Client: The target is the N-terminal domain-containing protein of CST complex subunit Stn1, from Herpotrichiellaceae: MTGGGPSGPVPSRLVFIHEIPSLPAASKVRLLGCIVRYDAIKGQILVEHAYPRSASPIPRLWVDINLVLENAKPSLLEPGTWINAIGYTRPSGWQTGGKSGKKPQDLYETVFLQAVLIWDATAVRIEDYEDILEEQRRVRRQLKSDRNSSQNDFQRALTMRHRQQDAAPIDTYFEV

The starting design is a 75-residue minibinder: NDDDEELSPEELRKVIEKLAEEKGLPPEIKADILYFAYLLIEAGKVKKVKKLKKIVKAFGSKNPPDLDDAARDIR

Where do they meet?

Consultant: All structures and binding effects here are predicted, not measured. The binder's second and third helices lie against a target helix carrying Ile132, Glu135, Gln136 and Val139. The binder also reaches the target's Pro9 to Ser12 loop and a strand running from Val116 to Trp119. Each candidate makes replacements in the template, meaning the best design so far.

Client: Binder Asp68, in a loop, has no lasting target contact. Should D68L bind worse than the starting design?

Consultant: No, it is predicted to bind about as well. Leucine finds no steady partner either, although the pose shifts and binder Lys57 moves away from the similarly charged target Arg125. The template stays.

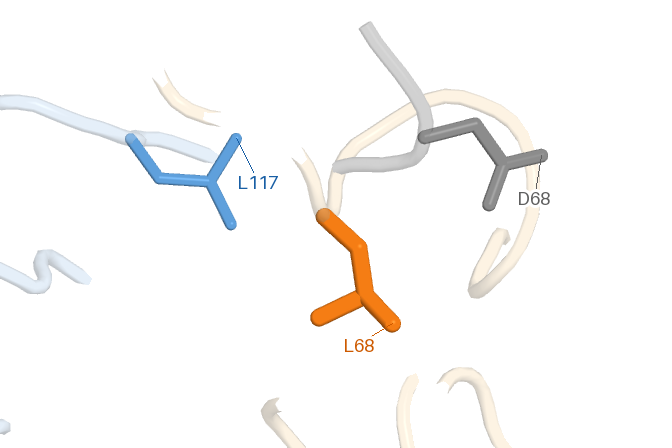
D68L near target Leu117, with the old side chain gray, the new one orange and the target blue. Here and below, any dashes link polar atoms that lie close in one sampled model; the text counts only contacts that most of the models share.

Client: Binder Leu40 rests against target Gln136, and binder Lys45 against target Val139. Any binding penalty from L40E+K45H?

Consultant: Yes, a large predicted penalty, and no reliable pose emerges. Putting a charge in place of an interface leucine may be costly, but the two replacements cannot be judged separately.

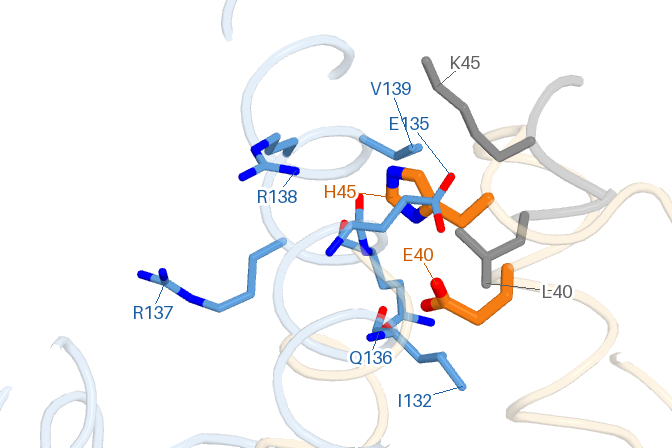
L40E+K45H laid onto the template's pose, near target Glu135, Gln136 and Val139.

Client: The binder's terminal Arg75 only grazes target Ser7. Does R75I weaken or strengthen the association?

Consultant: It weakens it greatly in the prediction, leaving the binder's placement uncertain. So faint a contact does not explain the loss.

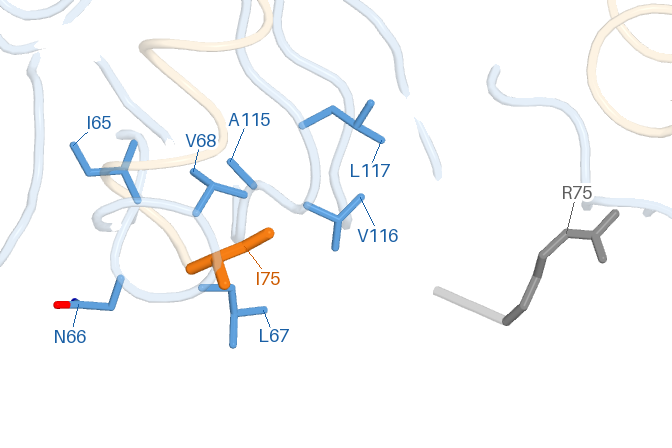
R75I laid onto the template's pose, near target Leu67, Val116 and Leu117.

Client: Ala43, on the binder's second helix, touches target Val139. Should A43I bind worse than the template?

Consultant: Yes, it is expected to be far worse. There is no dependable pose to inspect, but a bulky, branched isoleucine may not fit where alanine's methyl group sits.

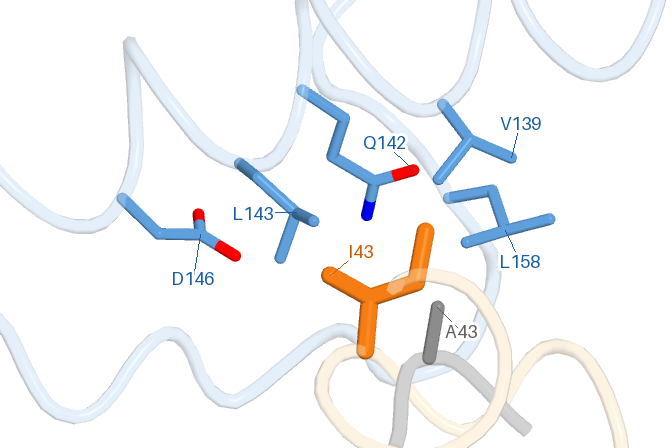
A43I beside target Val139, Gln142 and Leu143.

Client: Lys54, on the binder's third helix, lies against target Ile132. Is there a penalty for K54N?

Consultant: Yes, the computed penalty is large, with no convincing bound arrangement. Asparagine lacks lysine's long hydrocarbon stem and is less suited to a helix, and either could matter.

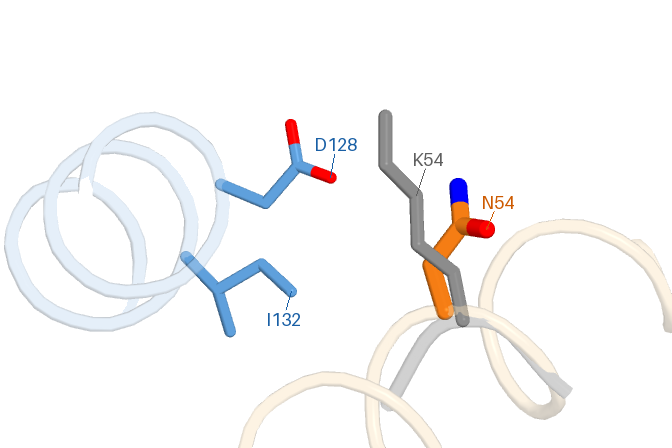
K54N beside target Asp128 and Ile132.

Client: The binder's loop residue Leu67 contacts target Leu117. Does L67V loosen or tighten binding?

Consultant: It tightens predicted binding, and this candidate becomes the template. The pose shifts and the valine has no steady target contact, so the contacts leave the gain unexplained. A smaller side chain might let the loop settle differently.

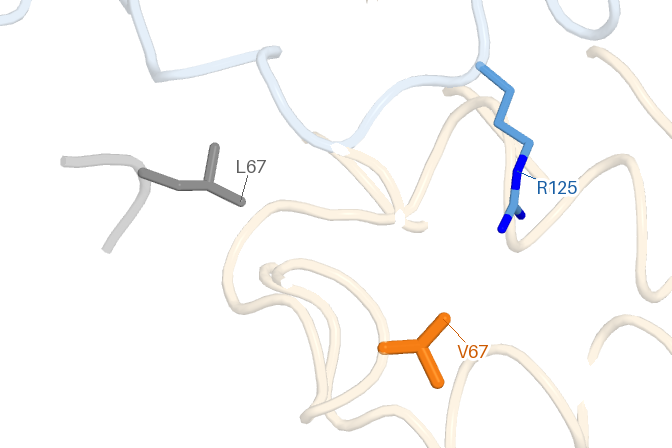
L67V with the old binder laid onto the new pose, showing target Arg125.

Client: Phe36, on the binder's second helix, touches target Leu14, Ile132, Leu133 and Gln136, and its backbone hydrogen-bonds to that glutamine. Should F36L bind worse?

Consultant: No, it is predicted to bind far better, and the template now carries L67V+F36L. Leucine touches only target Ile132 and Gln136, while binder Leu39 and Leu40 lose contact with the glutamine. The ring may have been too bulky for the helix to seat well, so more contacts need not mean a better fit.

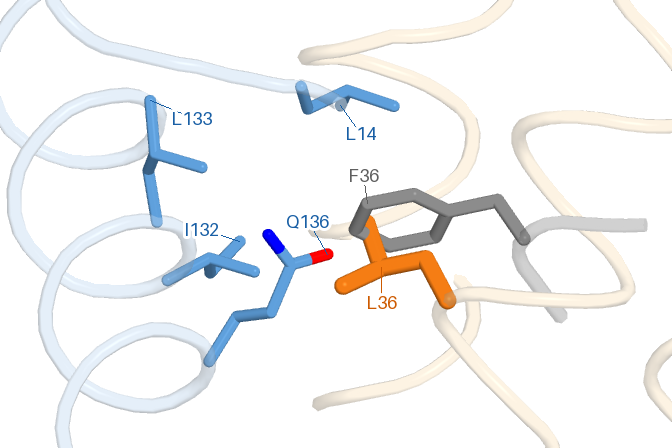
F36L among target Leu14, Ile132, Leu133 and Gln136.

Client: With binder Leu36 against target Ile132 and Gln136, does L36R carry a penalty?

Consultant: Yes, a severe one is predicted, and the pose becomes unreliable. A long, charged side chain probably suits this largely nonpolar patch poorly. Leucine stays.

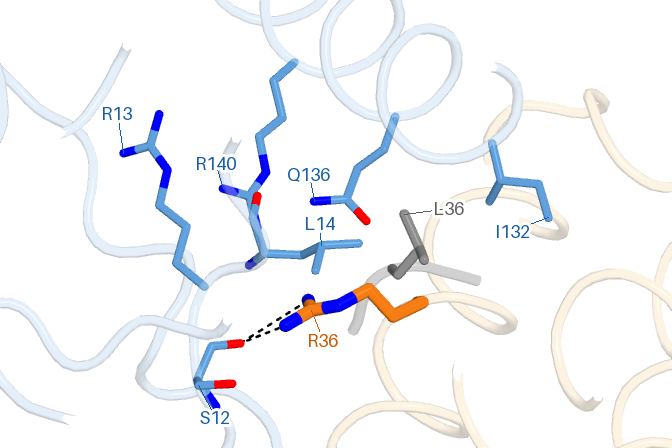
L36R near target Leu14, Ile132, Gln136 and Arg140.

Client: Binder Ala31 touches target Pro11, and binder Lys54 now lies against target Asp128. Does A31Y+K54Y weaken or strengthen the association?

Consultant: It weakens the modelled association. Binder Tyr31 touches target Pro9 instead, while binder Tyr54 hydrogen-bonds to target Asp128 and reaches Ile132. Binder Leu36 gains target Leu14, but binder Asp32, Leu39 and Ala58 lose target Leu14, Arg140 and Tyr129, respectively. The added bulk may displace the helices, though neither tyrosine can be singled out.

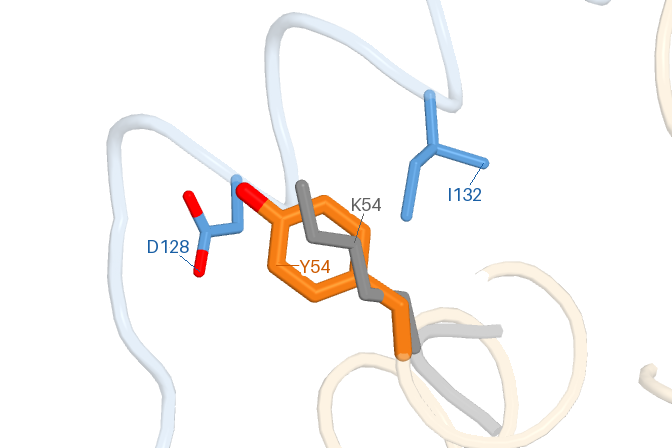
K54Y beside target Asp128 and Ile132.

Client: Binder Ala43 still meets target Val139. Should A43I bind worse on the current template?

Consultant: Yes, it is again predicted to be far worse, without a trustworthy pose. The same result on two templates supports the inference that space here is tight.

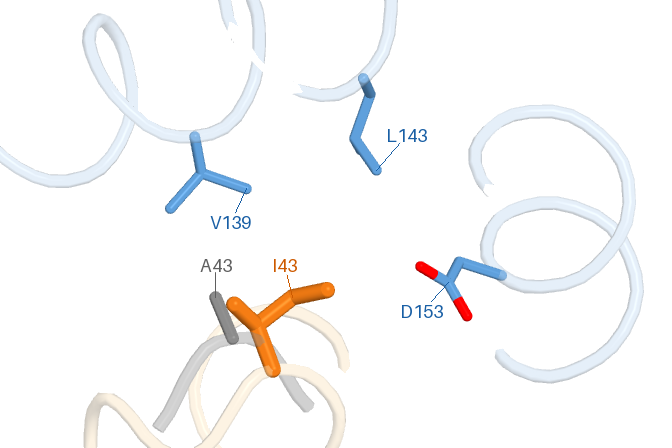
A43I near target Val139, Leu143 and Asp153.

Client: The binder's loop residue Lys45 also leans on target Val139. Any cost to K45R?

Consultant: None is predicted, and no bonus either, so lysine stays. Arginine keeps that contact, which may be what counts, although it approaches the positive target Arg138 and binder Tyr35 and Leu39 lose target Arg140.

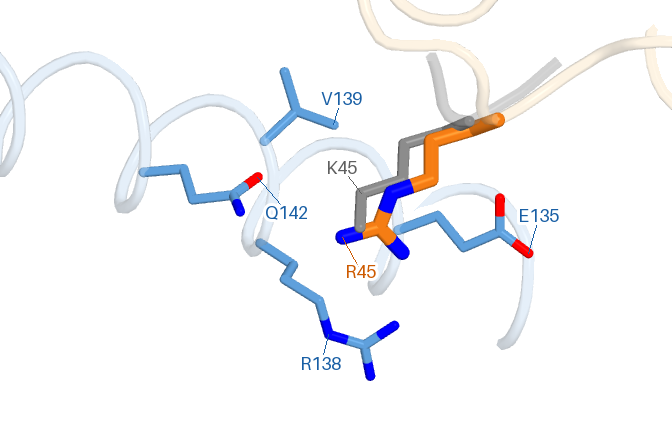
K45R near target Glu135, Arg138 and Val139.

Client: Phe59, on the binder's third helix, nestles among target Leu14, Arg30, Tyr129 and Ile132, with a backbone hydrogen bond to that arginine. Does F59M weaken or strengthen binding?

Consultant: It weakens computed binding. Methionine keeps the hydrogen bond and the contacts with target Leu14 and Arg30, but loses Tyr129 and Ile132. The broad ring probably bridges this pocket better than a thin, flexible chain.

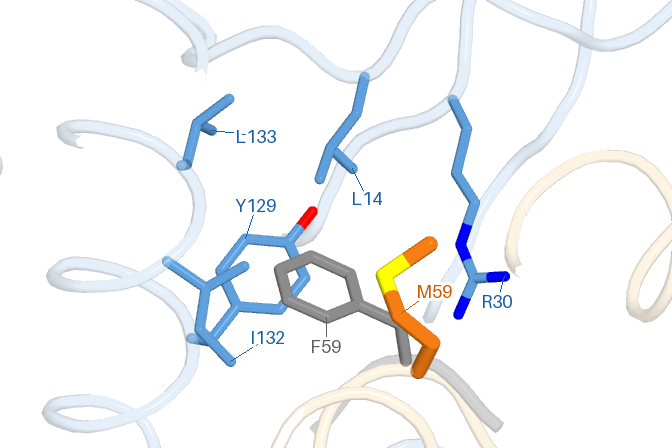
F59M among target Leu14, Arg30, Tyr129 and Ile132.

Client: Tyr35, on the binder's second helix, touches target Pro11 and Arg140. Should Y35D bind worse?

Consultant: No, it is expected to bind about the same, and the template is unchanged. Aspartate still touches target Pro11 but not Arg140, suggesting that the ring adds little.

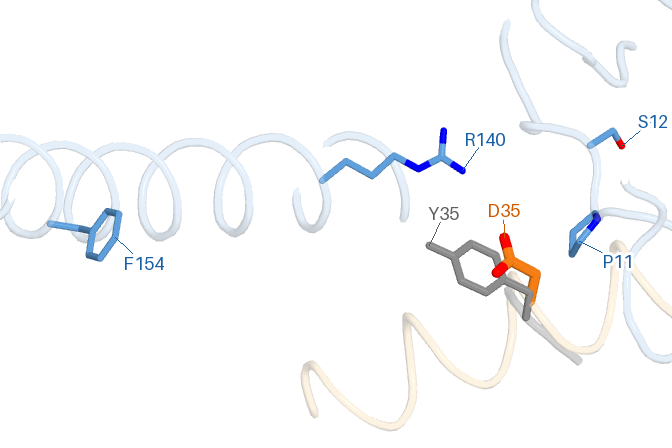
Y35D near target Pro11, Ser12 and Arg140.

Client: In the binder's loop, Ser61 touches and hydrogen-bonds to target Trp119, while binder Asp68 still has no steady partner. Any penalty from S61P+D68L?

Consultant: None; it is a predicted bonus, and both replacements enter the template. Proline stays against target Trp119 without the hydrogen bond. Leucine settles among target Val68, Asn71, Ala72 and Ile118, forming a backbone-to-backbone hydrogen bond with that isoleucine. Binder Glu28, Lys54 and Lys62 gain target Leu117, Ile132 and Ala123, respectively. Proline may stiffen the loop while leucine anchors it, but D68L alone is neutral on the starting design, and neither can take sole credit.

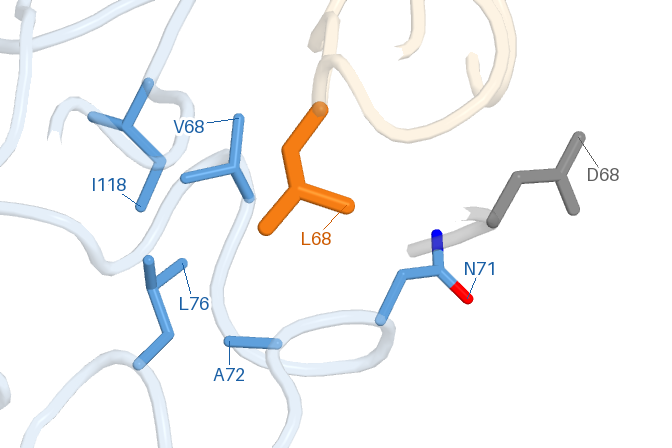
D68L with the old binder laid onto the new pose, among target Val68, Asn71, Ala72 and Ile118.

Client: Ile29, on the binder's second helix, rests on target Leu117 and Trp119. Does I29K weaken or strengthen the association?

Consultant: It sharply weakens the predicted association. Lysine keeps only the tryptophan, and binder Glu28, Pro61 and Lys62 lose target Leu117, Trp119 and Ala123, respectively. A charge on this nonpolar surface probably unsettles the neighbouring contacts too.

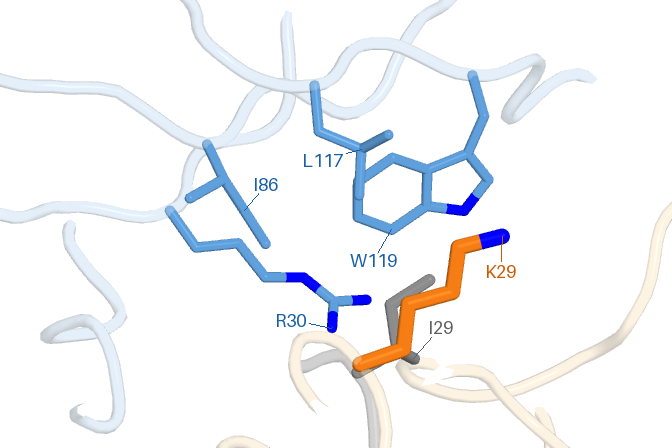
I29K near target Arg30, Ile86, Leu117 and Trp119.

Client: Which candidate ranks best overall?

Consultant: The one with F36L+S61P+L67V+D68L, which has a confidently modelled interface and is predicted to bind far better than the start: NDDDEELSPEELRKVIEKLAEEKGLPPEIKADILYLAYLLIEAGKVKKVKKLKKIVKAFGPKNPPDVLDAARDIR

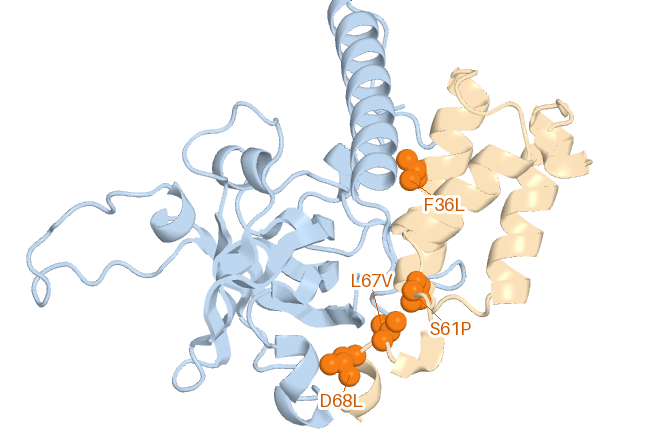
The final complex, with the target pale blue, the binder pale orange and side chains that differ from the start as orange spheres.

Client: What does this target want from a binder?

Consultant: The predictions favor nonpolar side chains of well-matched size. Along the target helix, that means leucine at binder position 36, phenylalanine at 59 and a small alanine at 43, with lysine retained at 54. By the target strand, they favor isoleucine at binder position 29 and a loop combining Pro61, Val67 and Leu68.

The final model also has binder Asp32 hydrogen-bonding to target Ser12 and pairing with Arg30, and binder Lys51 pairing with target Glu135, though no candidate replaces either. Binder position 35 tolerates aspartate, and 45 tolerates arginine.

The predictions argue against positive charge at binder positions 29 and 36, isoleucine at 43 or 75, asparagine at 54 and methionine at 59, as well as the pairs L40E+K45H and A31Y+K54Y.